The target is the HPr domain of the multiphosphoryl transfer protein from Haemophilus influenzae. The site consists mainly of β-strands and adjoining loops, with a small contribution from a helix, and the binder is an antibody Fv.

Target sequence: AIEAVFVIKNEQGLHARPSAILVNEVKKYNASVAVQNLDRNSQLVSAKSLMKIVALGVVKGTRLRFVATGEEAQQAIDGIGAVIESGLGE

Starting design: VH: QVQLVQSGAEVKKPGASVKVSCKASGYTFTYNSIHWVRQAPGQGLEWMGWIIPRYGVTNYAQKVQGRVTMTADTSTSTAYMDLRSLRSDDTAVYYCARLDFGLGMDVWGQGTTVTVSS VL: DIVMTQTPLSLSVTPGQPASISCKSSQSFDDEDIKIPFYWYLQKPGQPPQLLIYEVSKLASGVPDRFSGSGSGTDFTLKISRVEAEDVGIYYCMQVQQSPYTFGQGTKVEIK

Folding the sequences together gives this model.
Amino acid sequence: AIEAVFVIKNEQGLHARPSAILVNEVKKYNASVAVQNLDRNSQLVSAKSLMKIVALGVVKGTRLRFVATGEEAQQAIDGIGAVIESGLGE
Amino acid sequence: QVQLVQSGAEVKKPGASVKVSCKASGYTFTYNSIHWVRQAPGQGLEWMGWIIPRYGVTNYAQKVQGRVTMTADTSTSTAYMDLRSLRSDDTAVYYCARLDFGLGMDVWGQGTTVTVSS
Amino acid sequence: DIVMTQTPLSLSVTPGQPASISCKSSQSFDDEDIKIPFYWYLQKPGQPPQLLIYEVSKLASGVPDRFSGSGSGTDFTLKISRVEAEDVGIYYCMQVQQSPYTFGQGTKVEIK
């Protein structure tokens, strides 16, 4: 598995639209991807679940830990990092 | 071959600090977190925290929060655990382990015995 | 904190006979889309712990197939179909779902 930490830059955190962009990026890859909100000490949840990502309570500056397992784990981490850096459509 | 090699045994007095090293080889050090787990004599395993070497991000067990600092030097593939303000109940074997989330803690260091006595 | 409760804490087994160890988690592992971060470790006398089982039921490399893991929700089981002398030691379950990561109390397995 490959682990990464990315900081959310969106002013309003991960409301529905940026969460959907993140979910859609994760779904491109043949990988199991879990995510947690480090600042709230959340459990790991599926990064393919829009409802669970929204429920993480992400605000600007939140550190998200991603754990990717599978054939395309590195590609998933790279893609997730890129969409977060690009602002998730914002 | 994946290995974690730890520094040698330490004897300390209460109030001192100890810094244990954990040198990794045989895998990409930046891919996985390094975890520290200790075991007091005759007791079970106690997780102390992790560091993700690539990002320098740490997560500590509340019981040791404020007394522990975990660091990593990616140029030498070495993780460190610094435990301060030692007490007699910190006497334990300290292990580092690589956690590959899909495989668990599949590689463990040999352990470092830290004895805290007056 | 997620509490992992093992039973029994000690097991004395005739060689060649089966053994079963239970681990109960104080919280459920219910996310269908991620790998369940539940593990079993064996610590043989004088050695560091070694991984036996990951993702509830998958054998680590080099672990003989007489070991098996099962479970879901809060209830997990390690079974040894035929206990051998090399299986002596302390078995721990572990969760990596939420910090602090926690181990069960350990189950000591001995040969009688």

Residues are numbered sequentially along each chain, not by an antibody scheme. All structures and binding outcomes described here are computed, and none is measured. Each variant is made from, and compared with, the best design so far, called the working design.

## Variant 1: CDR-L1 and CDR-L3

Light-chain E32->N/P37->F/S99->N is predicted to bind better and becomes the working design. Where proline makes no stable contact, F37 rests against target L44 and V67, a hydrophobic pair suited to an aromatic ring. Position 99 trades a backbone hydrogen bond to target N41 for packing against it, while position 32 has no lasting contact either way. Elsewhere, heavy-chain N59 gains a hydrogen bond to target N41, and CDR-H1 loses bonds to target A1 and E3. The phenylalanine is a plausible contributor, but its effect is not isolated.

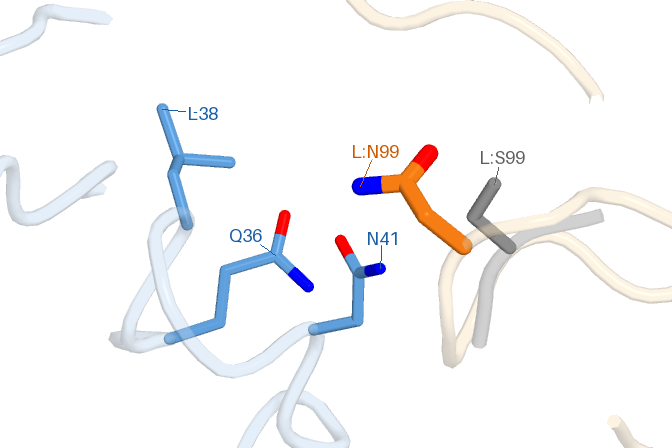
Light-chain S99->N, with the old side chain in gray, the new one in orange and target Q36, L38 and N41 in blue. Throughout, dashed lines are the polar contacts of just the one model drawn; the text counts only contacts that most of the models share.

## Variant 2: histidine in CDR-L1

Light-chain D31->H is expected to reduce affinity and is dropped. Neither side chain engages the target consistently. Nearby, light-chain I34 loses its packing against target L44, so the cost may come indirectly from a rearranged loop.

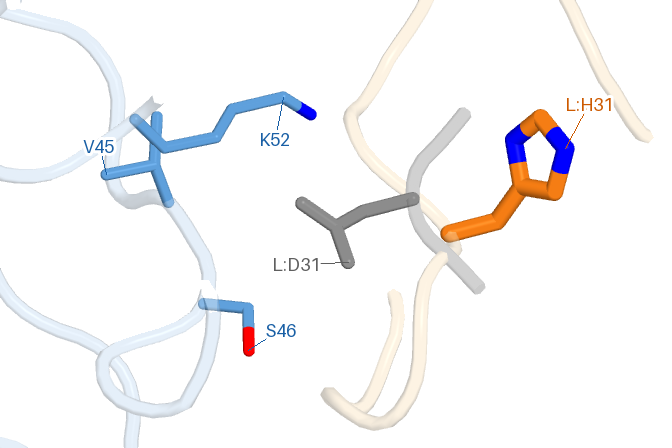
Light-chain D31->H, shown with target V45, S46 and K52.

## Variant 3: paired swaps in CDR-L1

With light-chain D31->P/I34->E, the modelled interaction is about as strong as before, and the working design stands. The backbone of P31 hydrogen-bonds to target K52, whereas the charged E34 gives up the isoleucine's packing against target A34, L44, V45 and S46. CDR-H1 regains contacts with the target's N-terminus while CDR-H3 loses some of its own, so gains and losses may cancel.

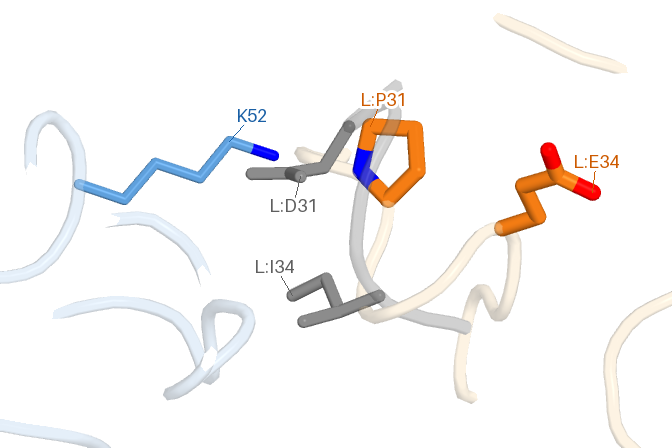
Light-chain D31->P/I34->E with target K52, the old binder superimposed on the new pose.

## Variant 4: CDR-H1 and CDR-L2

Heavy-chain Y31->R together with light-chain K58->N comes out slightly ahead in the prediction, and both swaps are carried forward. The arginine grazes target A1 and I2, where the tyrosine has no persistent contact. Position 58 has none before or after. These contacts do little to explain the small gain or to assign it to either swap.

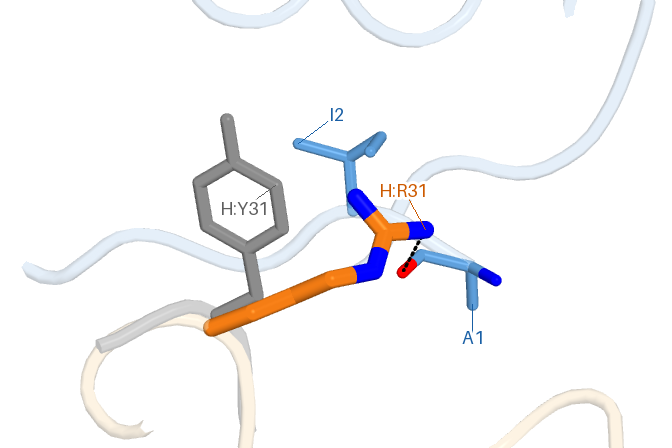
Heavy-chain Y31->R beside target A1 and I2.

## Variant 5: isoleucine in CDR-L3

Light-chain Q97->I is disfavored by the calculation and is not kept. Isoleucine preserves the main-chain hydrogen bond with target L44 and adds packing against target Q43, which loses its contact with the light-chain framework residue I2. The exchange offers no clear reason for the decline.

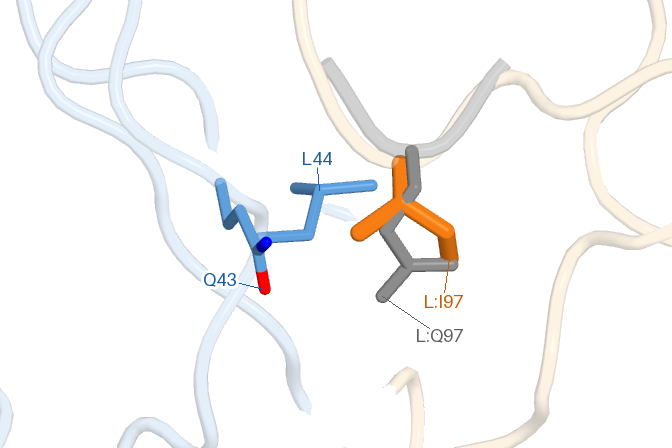
Light-chain Q97->I with target Q43 and L44.

## Variant 6: threonine in CDR-L1

Light-chain S28->T leaves predicted affinity essentially unchanged, and serine stays. Both small hydroxyl residues only brush target Q43, so the added methyl group probably has little to press against.

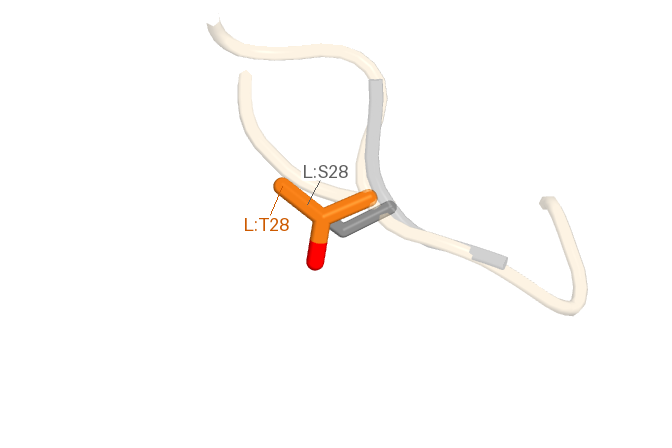
Light-chain S28->T, with no target residue near enough to be drawn.

## Variant 7: isoleucine in CDR-H1

Heavy-chain R31->I comes out level in the prediction and is not adopted. The arginine's glancing contact with target A1 and I2 disappears, which suggests that neither this contact nor the positive charge matters much.

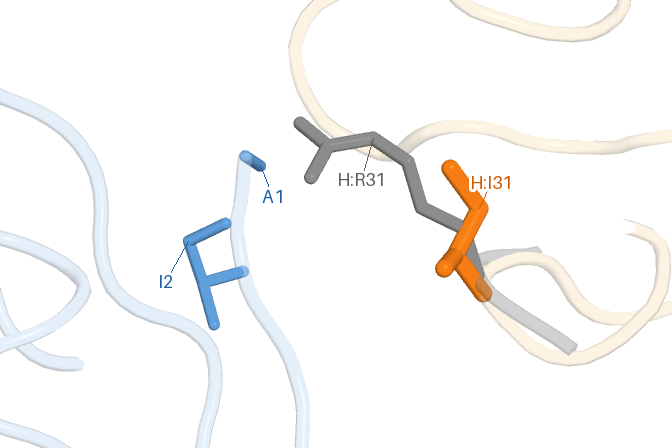
Heavy-chain R31->I with target A1 and I2.

## Variant 8: valine in CDR-L3

Light-chain Q97->V is predicted to bind about as well as the working design, which keeps its glutamine. Like isoleucine, valine retains the backbone bond with target L44 and lies against target Q43. Since both are hydrophobic and β-branched, those properties alone cannot explain variant 5. The greater size of isoleucine might, although the contacts do not show this.

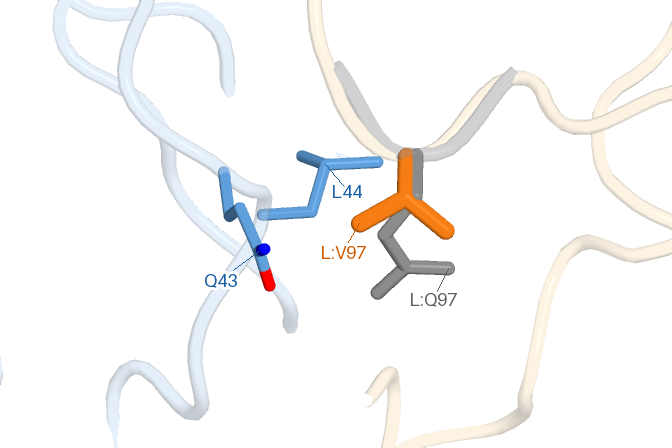
Light-chain Q97->V beside target Q43 and L44.

## Variant 9: CDR-H2 and CDR-L1

When heavy-chain Y55->N is combined with light-chain I34->A, the modelled interaction gets weaker, and both swaps are discarded. Asparagine loses the ring's packing against target A4 and V5. Alanine still reaches target S46, but no longer target A34, L44 or V45. Reduced nonpolar contact in both regions is a likely cause, though the share of each swap is unknown.

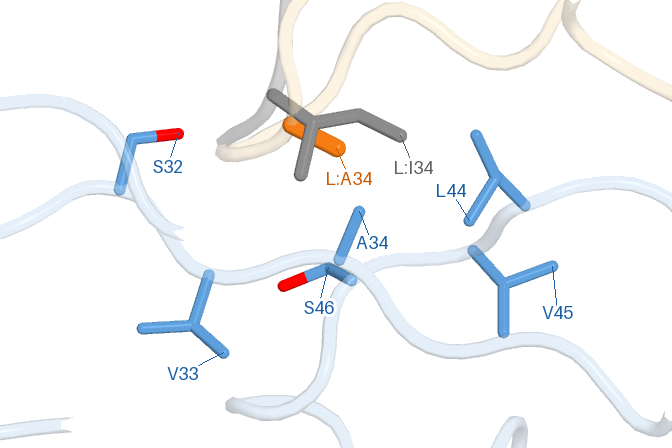
Light-chain I34->A with target S32, V33, A34, L44, V45 and S46.

## Variant 10: asparagine in CDR-L3

Light-chain Y101->N is expected to enhance affinity and enters the working design. The tyrosine's hydrogen bond to target R65 is lost, and asparagine makes no stable contact of its own. However, heavy-chain W50 and I52 now pack against that arginine, and light-chain D30 meets target K52. Removing the bulky ring may let target R65 settle against CDR-H2, where aromatic and aliphatic surfaces suit its flat guanidinium group and long stem.

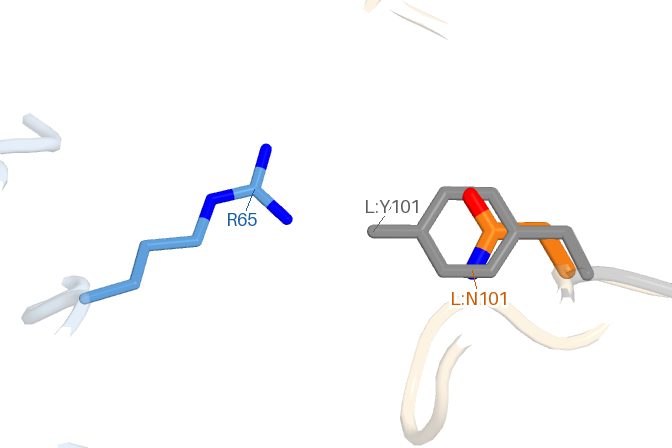
Light-chain Y101->N with target R65.

## Variant 11: serine in CDR-H2

Heavy-chain Y55->S is neither favored nor disfavored by the calculation, so tyrosine remains. Serine only skims target V5, whereas the ring covers both target A4 and V5. New hydrogen bonds from CDR-H1 to target A1 and E3 may compensate.

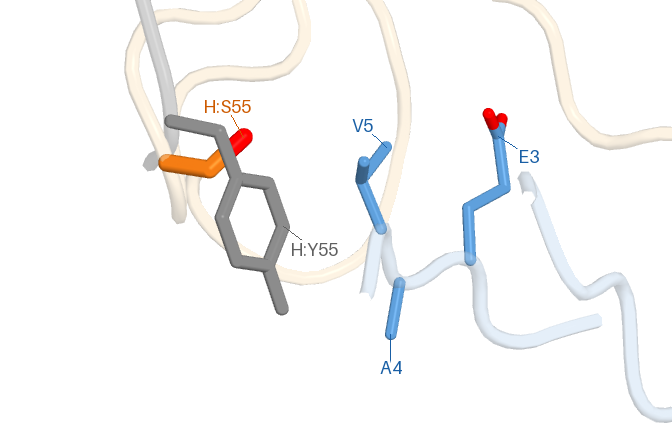
Heavy-chain Y55->S near target E3, A4 and V5.

## Variant 12: glutamates in CDR-L1

Light-chain N32->E/I34->E makes little difference to predicted binding and is set aside. E34 again forfeits the isoleucine's packing, here against target A34, V45 and S46. Position 32, previously in faint contact with target S46 and K52, now lies against target V45 and S46 and hydrogen-bonds to the latter's backbone. It may thus take over part of the isoleucine's role.

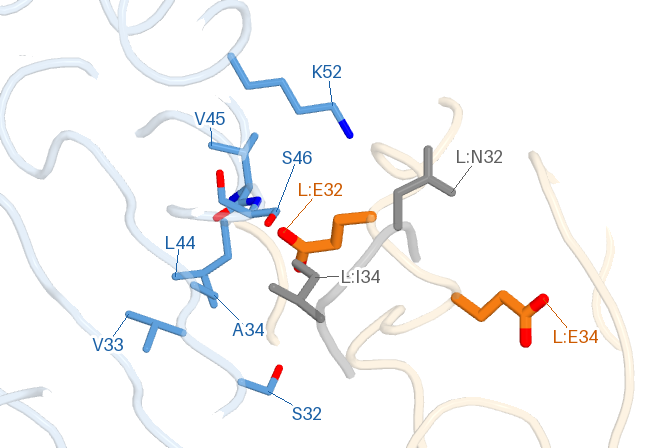
Light-chain N32->E/I34->E with target residues including A34, V45, S46 and K52.

## Variant 13: three light-chain swaps

Light-chain K35->H/Q97->Y/Q98->T comes out behind in the prediction, leaving the working design as it is. In CDR-L1, histidine packs against target T69, which lysine scarcely reaches. In CDR-L3, Y97 keeps the main-chain pairing with target L44 and adds a backbone bond to target Q36, and both new residues still touch target Q43. The glutamines' side-chain hydrogen bonds to the target backbone, from Q97 to L44 and from Q98 to N41, are gone. Their loss may contribute, but the swaps cannot be separated.

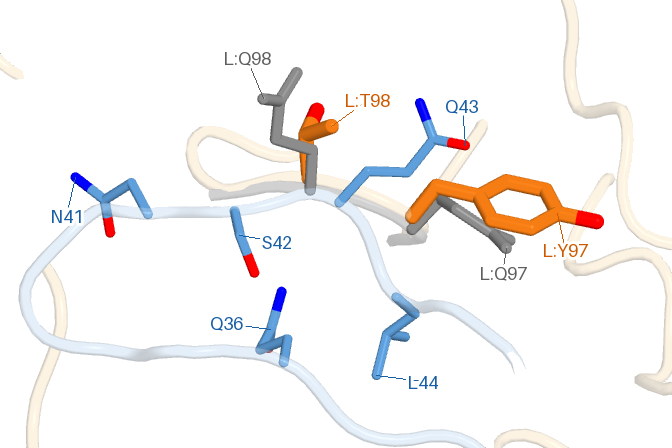
Light-chain Q97->Y/Q98->T with target Q36, N41, S42, Q43 and L44.

## Variant 14: CDR-H3 and CDR-L1

For heavy-chain F101->L with light-chain S28->E/I34->Y, expected affinity is about the same, and the swaps are not retained. Of the phenylalanine's partners, target E3, L44, R65 and V67, leucine keeps only V67. E28 preserves the backbone hydrogen bond to target Q43, while Y34 loses the isoleucine's packing. CDR-H1 again bonds to target A1 and E3, perhaps offsetting these losses.

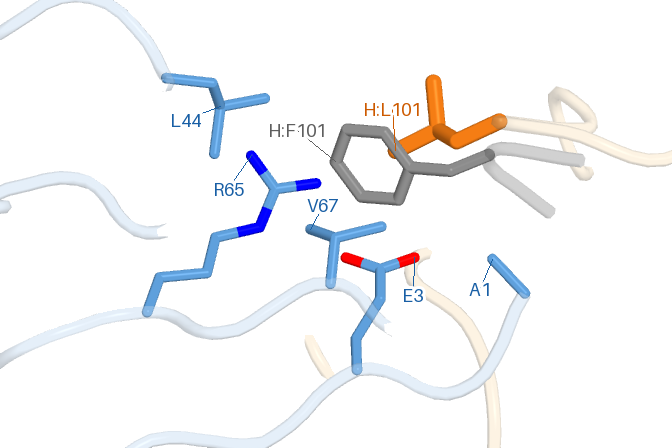
Heavy-chain F101->L with target A1, E3, L44, R65 and V67.

## The resulting design

Variant 10 is the best overall and is predicted to bind far better than the starting design, with a confidently modelled interface. It carries heavy-chain Y31->R and light-chain E32->N/P37->F/K58->N/S99->N/Y101->N.

Final design: VH: QVQLVQSGAEVKKPGASVKVSCKASGYTFTRNSIHWVRQAPGQGLEWMGWIIPRYGVTNYAQKVQGRVTMTADTSTSTAYMDLRSLRSDDTAVYYCARLDFGLGMDVWGQGTTVTVSS VL: DIVMTQTPLSLSVTPGQPASISCKSSQSFDDNDIKIFFYWYLQKPGQPPQLLIYEVSNLASGVPDRFSGSGSGTDFTLKISRVEAEDVGIYYCMQVQQNPNTFGQGTKVEIK

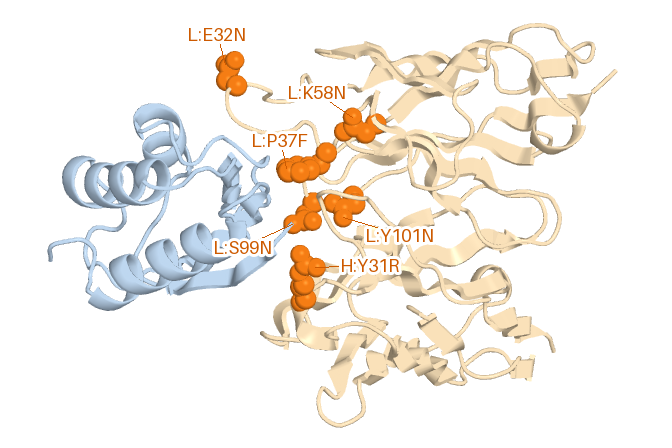
The whole final complex, with the target in pale blue, the binder in pale orange and side chains that differ from the start as orange spheres.

The predictions favor a binder that covers target L44 and V67 with hydrophobic side chains, here light-chain F37 and heavy-chain F101. At target R65, they favor packing by heavy-chain W50 and I52, with asparagine rather than tyrosine at light-chain position 101. The target loop from N41 to L44 is met largely by amide side chains: light-chain Q27, Q97, Q98 and N99, and heavy-chain N59. Acidic residues complete the interface, with light-chain D30 forming a salt bridge to target K52 and heavy-chain D100 bonding to the backbone of target A1.

Heavy-chain positions 31 and 55 and light-chain position 28 tolerate some change, as does light-chain position 34 when other contacts form. The calculations argue against histidine at light-chain position 31, isoleucine at light-chain position 97, the light-chain combination K35->H/Q97->Y/Q98->T, and shrinking heavy-chain Y55 and light-chain I34 together.